The target is a DUF1013 domain-containing protein from Alphaproteobacteria. Its site is a surface of helices and loops, met by two helices of a 76-residue minibinder.

Target sequence: MSDNKPLMPLATAVWLVDNTALSFSQISQFCQLHELEVQSIADGEDAYKMQGLNPIASGQLTMDEIKRCEQDPSASLQLQNKKSESIQTNIKAKKYLPLSVRQERPKAIAWLIREYGKVLTDTQIAKLTSSTKPTVANIRAGNQSQPITEFRNPMDLGLCSYEDLEALVEKGQRKAEKEKKAKEKEKAAQLSPTTIS

Starting binder: SIKKLKKIIKRTRERIRRAARKIERLKRELKRTKDPEEREYIKEELEQQIRIYNHWIKRLASLEILLRILERAGNN

Computed backbone of the complex, before any changes:
């Protein structure tokens, strides 16, 4: 039952709305959400303003599967459940990462900054990628000697699990919502309606 | 709810602008990229962004029609 449900269904729907041409019906069926919820995401309602999570990165969908369903509105997205299980292995031996993974690490840092830089701190990104806070800060600021032109999913490299990422993203989203509500309260206190329309 | 619909249209136009900016970035990257494998990757991303752009253009058209209908009804 729950094995047919994608990880973080609401955040997955946000990503699919923002990054695909899938119909709202296709997204709602895959994420097990009501179609009106998906429409609310698309319409930019405040309750759904959150950072999306990329289901391709977890192996839950392939780009080919998304393209198939974009070409056929009656088609249903198929969850790649078994790949998701194989990706969820604990990363116990960070000290023993293969050289190829370590060489790809800056691309994974850049990926996290692009996808979740507003909700993840440099310390959290460093932890997820087995790097250092100064390294992440330099990449975020663009201070590296060679620009990073490719992005690699850190879960594909085995640097972290989706459970680890989901927990940190959820924490950061709650902090961001708290800050936005405080800003809206301050702004509302300084402004009064001049007209009622 | 004309006010709510105008907010939704504004959000939809922002999605279109975002896709358009990505398309222009990908076109520039394609011009300066020589490796055939990287060019194919960029072309696939460009095609995806064009599909996203067209998707939101279609939704905008529907929303603008709905706005016109609601504004006409409010004038009666």
């Amino acid at each position: 039952m729950s094995d047919n449900k994608p990880l973080m269904p609401l955040a997955t729907a946000v990503w699919l709305v923002d990054n695909t041409a899938l119909s709202f019906s296709q997204i709602s069926q895959f994420c097990q959400l009501h179609e009106l919820e998906v429409q609310s995401i698309a319409d930019g309602e405040d309750a759904y303003k959150m950072q999306g999570l990329n289901p391709i990165a977890s192996g839950q969908l392939t780009m080919d599967e998304i393209k198939r369903c974009e070409q056929d509105p009656s088609a249903s997205l198929q969850l790649q459940n078994k790949k998701s299980e194989s990706i969820q292995t604990n990363i116990k031996a960070k000290k023993y990462l293969p050289l190829s993974v370590r060489q790809e690490r800056p691309k994974a840092i850049a990926w996290l900054i692009r996808e979740y830089g507003k909700v993840l701190t440099d310390t959290q990104i460093a932890k997820l990628t087995s790097s250092t806070k100064p390294t992440v800060a330099n990449i975020r600021a663009g201070n590296q000697s060679q620009p990073i032109t490719e992005f690699r999913n850190p879960m594909d490299l085995g640097l972290c699990s989706y459970e680890d990422l989901e927990a940190l993203v959820e924490k950061g989203q709650r902090k961001a919502e708290k800050e936005k509500k405080a800003k809206e309260k301050e702004k509302a206190a300084q402004l009064s309606p001049t007209t009622i329309s | 709810s004309i006010k709510k619909l105008k907010k939704i249209i504004k959000r939809t136009r922002e999605r279109i602008r975002r896709a358009a900016r990505k398309i222009e970035r990908l076109k520039r990257e394609l011009k300066r990229t020589k490796d055939p494998e990287e060019r194919e990757y960029i072309k696939e991303e460009l095609e995806q962004q064009i599909r996203i752009y067209n998707h939101w253009i279609k939704r905008l058209a529907s929303l603008e029609i709905l706005l016109r209908i609601l504004e006409r009804a409010g004038n009666n």

On the binder's first helix, Lys4 and Arg15 form salt bridges with target Glu45 and Asp18. On its second, Arg51 and Arg59 pair with target Glu70 and Asp43, while Ile52, His55 and Trp56 supply packing. Every structure here is computed, and every verdict on binding is a prediction drawn from it, not a measurement. Each round makes one swap in the parent, the best binder so far.

## Round 1: Tyr41→Gly

Does Tyr41→Gly, on the second helix, affect how the binder holds the target?

Result: It seems to, and predicted binding improves. The tyrosine has no steady target contact, and glycine only grazes target Tyr96. So faint a touch explains little, though removing the bulky ring may let the surfaces settle together. Gly41 is carried forward.

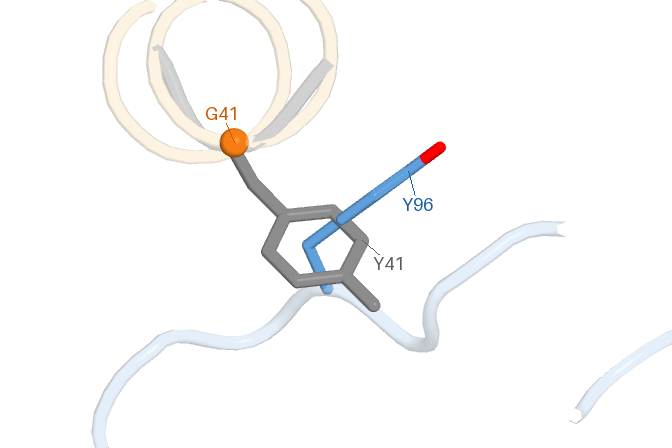
Tyr41→Gly near target Tyr96, with the old binder laid onto the new pose; close-ups show old side chains in gray, new ones in orange and target residues in blue. Here and below, any dashes link polar atoms that lie close in one sampled model; the text goes by what most predictions agree on, which may be fewer bonds.

## Round 2: Lys7→Ala

What does Lys7→Ala, on the first helix, do to binding?

Result: It leaves predicted binding about the same. Neither residue makes steady contact with the target, so this charge appears dispensable. Binder Gln48 picks up packing against target Met63, to no clear benefit. The parent keeps Lys7.

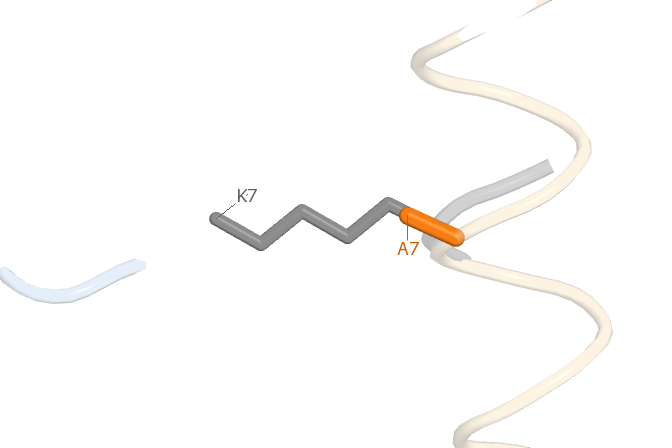
Lys7→Ala, with no target residue close enough to be drawn.

## Round 3: Glu38→Asn

Is Glu38→Asn, on the second helix, tolerated without loss of affinity?

Result: Yes, and predicted affinity even improves. Glutamate brushes target Tyr96, while asparagine brushes both Lys95 and Tyr96. A shorter, neutral side chain may sit more comfortably here, but such light contacts do not settle the reason. Asn38 joins Gly41 in the parent.

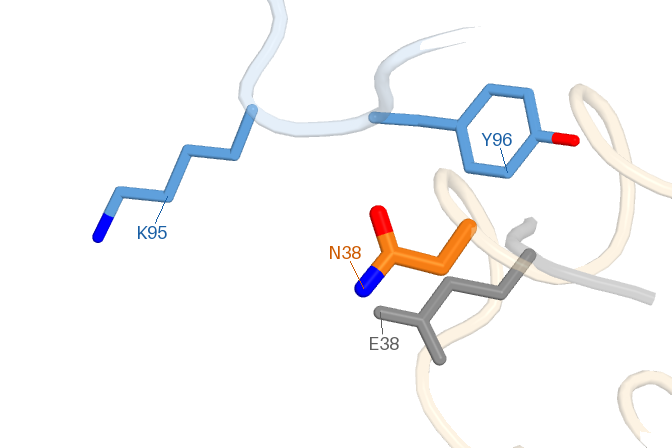
Glu38→Asn beside target Lys95 and Tyr96.

## Round 4: Arg15→Lys

True or false: Arg15→Lys, on the first helix, would boost affinity?

Result: False; predicted affinity falls sharply. Lysine preserves the salt bridge to target Asp18 and the hydrogen bond to the backbone of target Ala42. However, it loses arginine's packing against Ala42, and binder Trp56 parts from target Phe24. Charge alone seems insufficient without arginine's reach and flat guanidinium group. The parent keeps Arg15.

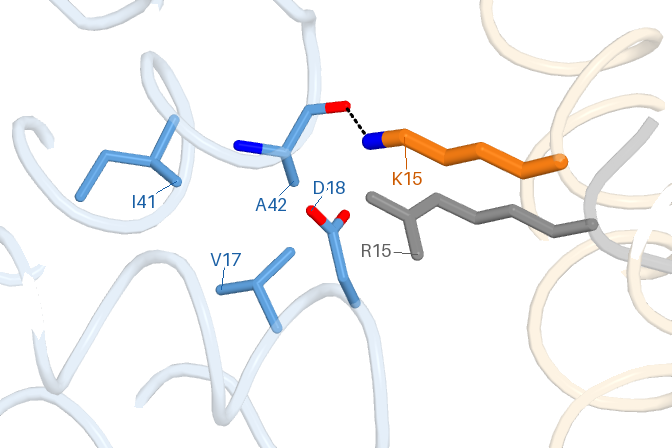
Arg15→Lys among target Val17, Asp18, Ile41 and Ala42.

## Round 5: Ile52→Thr

Does Ile52→Thr, on the second helix, make a difference to binding?

Result: It seems to, and modelled binding weakens. Isoleucine rests against target Asn19 and Thr20. Threonine hydrogen-bonds to the backbone of both but packs only against Asn19. Elsewhere, binder Arg25 loses target Leu99, and binder Trp56 loses target Phe24 and Ala42. The new hydrogen bonds apparently cannot repay the lost packing, and Ile52 stays.

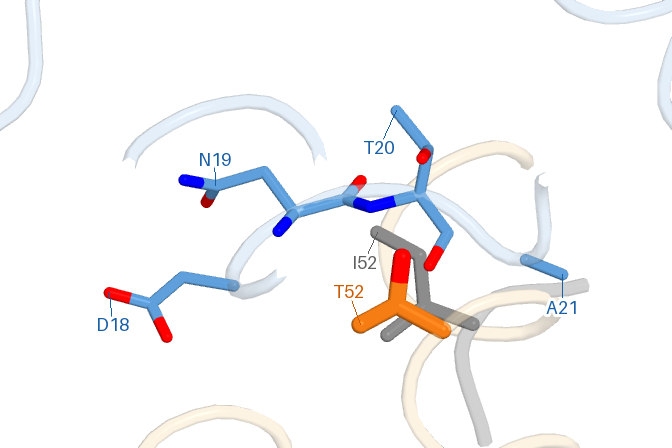
Ile52→Thr beside target Asp18, Asn19, Thr20 and Ala21.

## Round 6: Arg15→Glu

What happens to binding with Arg15→Glu?

Result: Predicted binding is severely impaired. Where arginine engages target Asp18 and Ala42, the variant has no reliable placement, so its contacts cannot be read. Glutamate would bring a negative charge toward the negative Asp18, plausibly turning attraction into repulsion. The parent is unchanged.

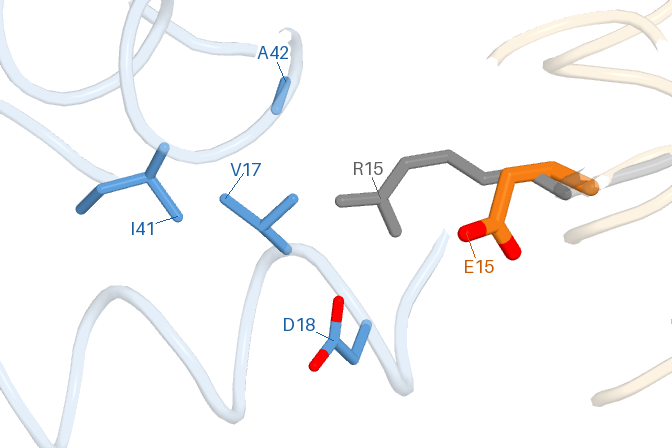
Arg15→Glu laid onto the parent's pose, with target Val17, Asp18, Ile41 and Ala42.

## Round 7: Arg15→Pro

Can the binder take Arg15→Pro without losing affinity?

Result: No, much of the predicted affinity is lost. How this variant sits on the target is uncertain. Proline cannot reproduce arginine's bonds to target Asp18 and Ala42, and because it lacks a backbone amide hydrogen, it may also distort the first helix. The swap is dropped.

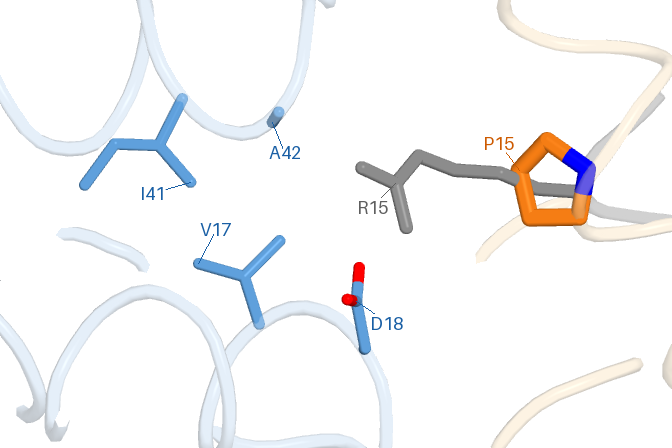
Arg15→Pro laid onto the parent's pose, near target Val17, Asp18, Ile41 and Ala42.

## Round 8: Ile52→Leu

True or false: Ile52→Leu would raise affinity for the target?

Result: False; computed affinity drops steeply. Leucine lies against target Asn19 and Thr20 just as isoleucine does, but binder Trp56 loses contact with target Phe24. The two isomers differ in where they branch, which suggests that shape matters here, perhaps through its effect on the tryptophan one helical turn away. Ile52 remains.

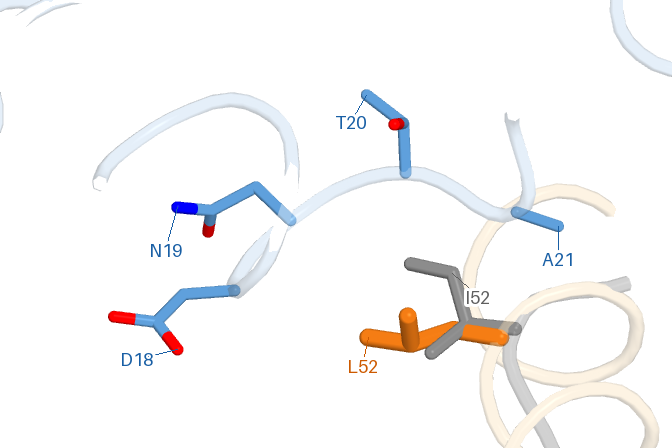
Ile52→Leu beside target Asp18, Asn19, Thr20 and Ala21.

## Round 9: Arg11→Phe

Does Arg11→Phe, on the first helix, alter binding?

Result: It seems to, and predicted binding improves. In the parent, arginine leans on target Asp43 without forming a salt bridge. Phenylalanine spreads across target Ala42, Asp43 and Gly44. Alanine and glycine leave the backbone accessible, which probably suits a flat ring. Phe11 is carried forward with Asn38 and Gly41.

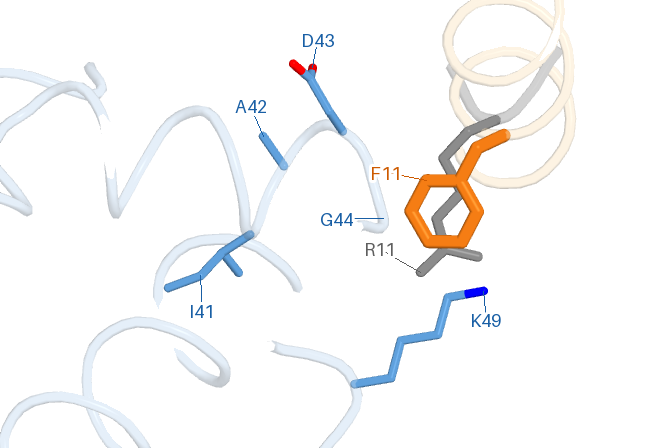
Arg11→Phe with target Ile41, Ala42, Asp43, Gly44 and Lys49.

## Round 10: Arg25→Ile

What does Arg25→Ile, on the first helix, do to binding?

Result: It leaves modelled binding essentially unchanged. Both side chains pack against target Leu99. Arginine's hydrocarbon stem and isoleucine presumably offer that leucine a similar nonpolar surface, with the charge contributing little. The parent keeps Arg25.

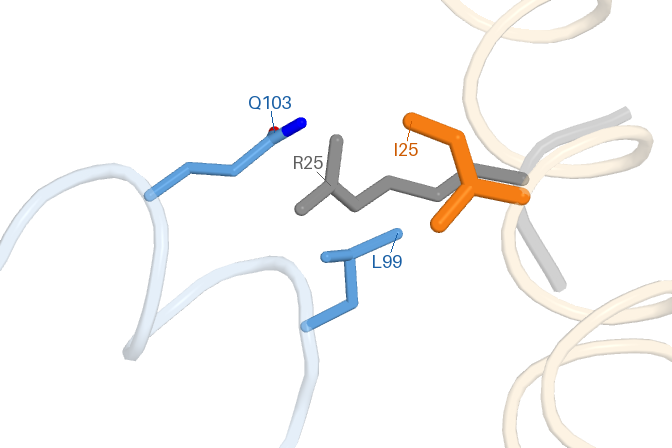
Arg25→Ile near target Leu99 and Gln103.

## Round 11: Glu45→Leu

Is Glu45→Leu, on the binder's second helix, tolerated without loss of affinity?

Result: No, predicted affinity declines. The glutamate hydrogen-bonds to target Tyr96 and the backbone of Leu99, and packs against Pro98 and Leu99. Leucine's side chain cannot make such bonds, and in a shifted pose it meets target Pro134 instead. Binder Phe11, Leu26 and Glu29 lose their contacts with target Ala42, Leu99 and Arg102, respectively. Binder Glu45 probably helps set the pose, and it stays.

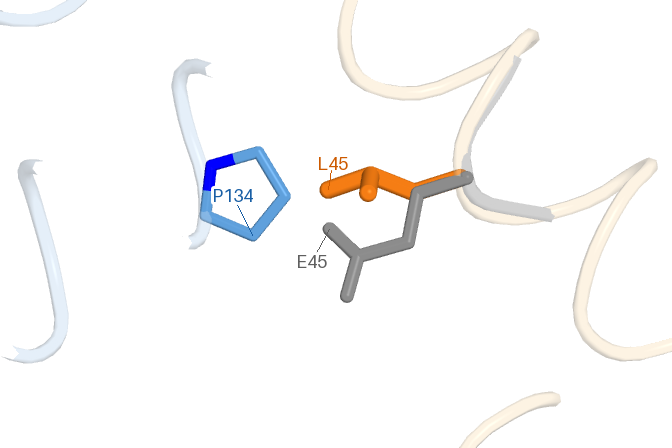
Glu45→Leu near target Pro134, with the old binder laid onto the new pose.

## Round 12: Lys4→Arg

True or false: Lys4→Arg, early in the first helix, would boost affinity?

Result: False; predicted affinity stays about level. Either residue forms a salt bridge with the target's Glu45, so the positive charge seems to matter more than the group that carries it. The parent keeps Lys4.

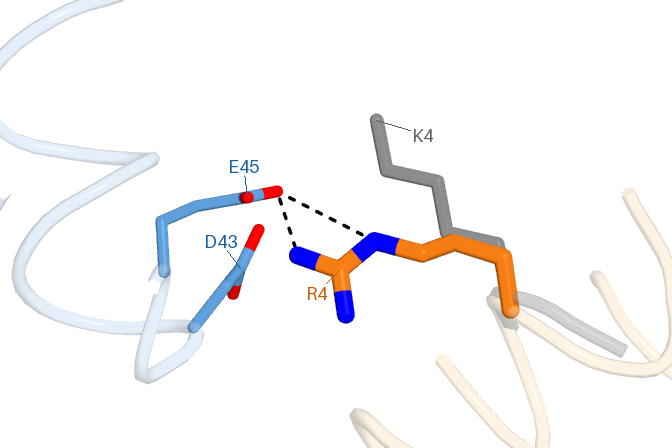
Lys4→Arg near target Asp43 and Glu45.

## Round 13: Ile52→Phe

Does Ile52→Phe affect how the binder holds the target?

Result: It seems to, and computed binding weakens greatly. The ring retains packing against target Asn19 and Thr20 and adds Asp18. Yet binder Phe11 loses target Ala42, and binder Arg15 loses a hydrogen bond that the parent makes to the backbone of target Ile41. The extra bulk may push these neighbors out of place. Ile52 is retained.

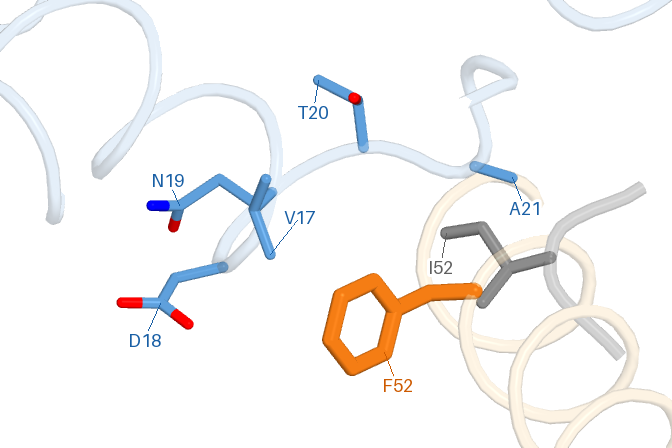
Ile52→Phe among target Val17, Asp18, Asn19, Thr20 and Ala21.

## Round 14: Arg15→Leu

What effect does Arg15→Leu have on binding?

Result: It badly impairs predicted binding. No dependable pose emerges, so the explanation rests on chemistry. Leucine suits a helix, but its side chain can neither pair with target Asp18 nor donate hydrogen bonds to the backbone of target Ile41 and Ala42. The parent stands.

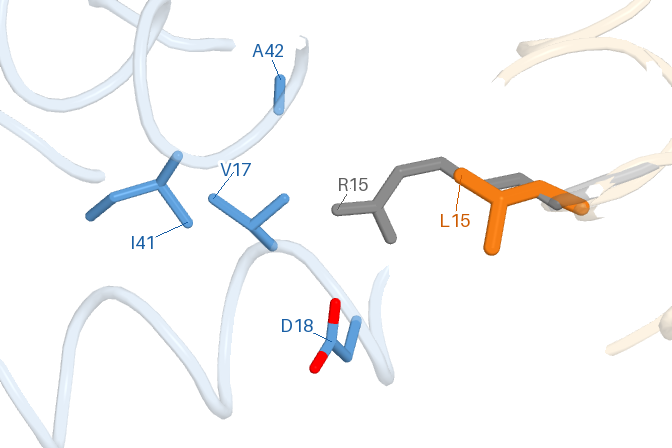
Arg15→Leu laid onto the parent's pose, with target Val17, Asp18, Ile41 and Ala42.

## Round 15: Arg15→Pro

Now that the parent carries Phe11, is Arg15→Pro tolerated?

Result: No, the predicted loss of affinity is again large. The binder's placement is once more unresolved. The packing of Phe11 apparently cannot make up for arginine's missing bonds to target Asp18, Ile41 and Ala42, or for any strain in the helix. Arg15 stays.

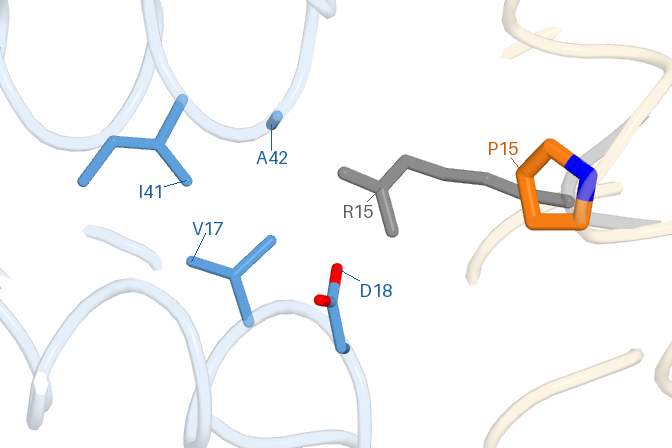
Arg15→Pro laid onto the current parent's pose, near target Val17, Asp18, Ile41 and Ala42.

## Round 16: Arg51→Tyr

True or false: Arg51→Tyr, on the second helix, would increase affinity?

Result: False; modelled affinity goes far down. Arginine's salt bridge with target Glu70 gives way to glancing contacts with target Ala21, Glu70 and Gln71, and binder Trp56 loses target Phe24. The neutral ring seems to find no snug surface to compensate for the charge pair. The parent keeps Arg51.

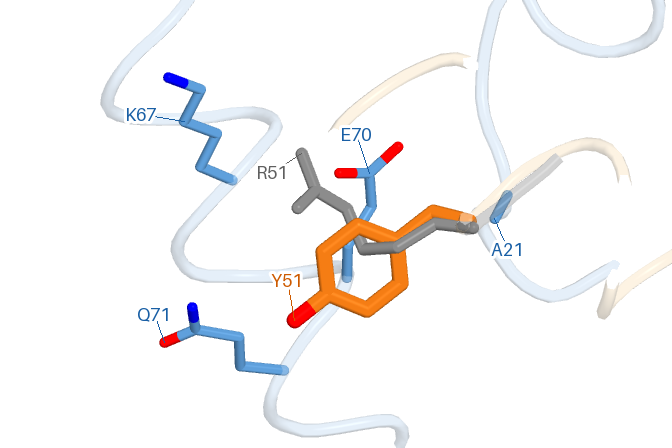
Arg51→Tyr with target Ala21, Lys67, Glu70 and Gln71.

## Round 17: Arg59→Trp

Does Arg59→Trp, on the second helix, change binding?

Result: It seems to, and predicted binding is much weaker. Arginine both packs against target Phe24 and forms a salt bridge with target Asp43. Tryptophan keeps the Phe24 contact and reaches target Gln39, but gives up the bridge. The missing charge is a likely cause, though bulk may contribute. Arg59 remains.

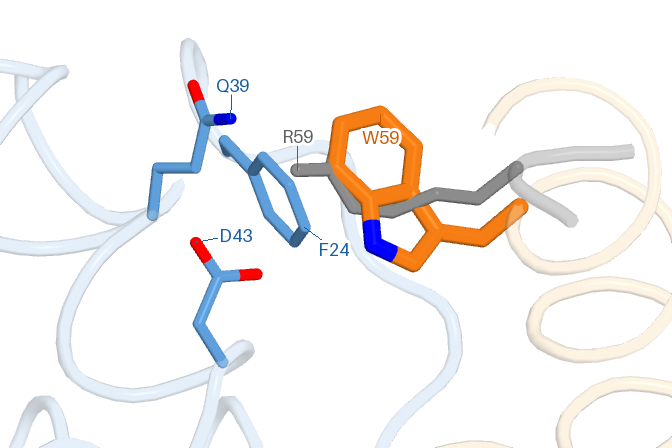
Arg59→Trp beside target Phe24, Gln39 and Asp43.

## Round 18: Arg15→Phe

What does Arg15→Phe do to binding?

Result: It greatly impairs predicted binding. The variant cannot be placed on the target with confidence. Phenylalanine is flat, like arginine's tip, but offers no charge for target Asp18 and no side-chain donors for the backbone of target Ile41 and Ala42, which probably explains the loss. The parent is unchanged.

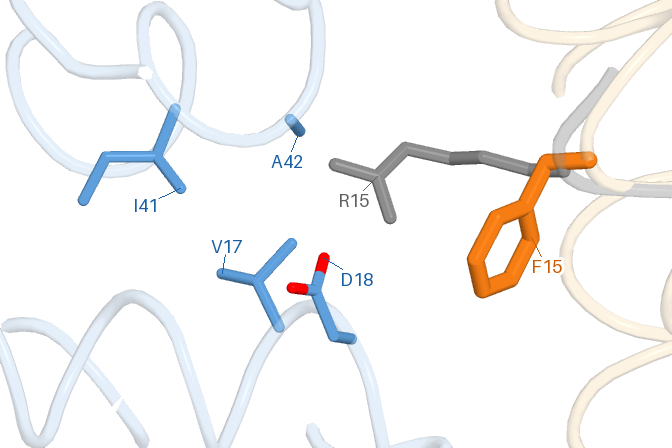
Arg15→Phe laid onto the parent's pose, with target Val17, Asp18, Ile41 and Ala42.

## The resulting design

The best design overall carries Arg11→Phe + Glu38→Asn + Tyr41→Gly. It is predicted to bind far better than the starting binder, and its interface is modelled with confidence.

Final binder: SIKKLKKIIKFTRERIRRAARKIERLKRELKRTKDPENREGIKEELEQQIRIYNHWIKRLASLEILLRILERAGNN

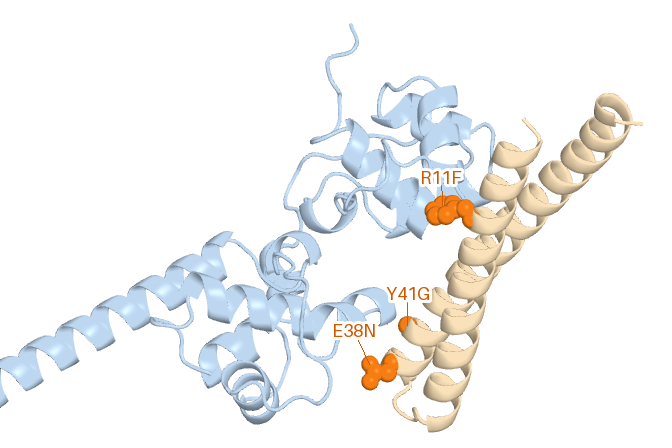
The whole final complex, with the target in pale blue, the binder in pale orange and the side chains that differ from the start as orange spheres.

## What does this target want from a binder?

The predictions favor arginines at binder positions 15, 51 and 59, facing target Asp18, Glu70 and Asp43. Position 15 appears to need charge, backbone hydrogen bonding and packing together, since even lysine fares far worse. At 51 and 59 the evidence is narrower, with only an aromatic replacement tried at each.

For packing, they favor isoleucine at binder position 52, against target Asn19 and Thr20. Threonine, which shares its branching close to the backbone, costs less than leucine or phenylalanine, suggesting a need for both that shape and a nonpolar surface. Binder Trp56 is never swapped, but its contact with target Phe24 disappears in several poorer variants. Phenylalanine is preferred to arginine at binder position 11, over target Ala42 to Gly44.

Near target Tyr96 to Leu99, the predictions favor a hydrogen-bonding glutamate at binder position 45 and the smaller Asn38 and Gly41. They allow some freedom elsewhere in the binder: lysine or arginine at 4, lysine or alanine at 7, and arginine or isoleucine at 25. They argue against reshaping position 52, replacing Arg15, or trading the interface's salt bridges and hydrogen bonds for nonpolar bulk.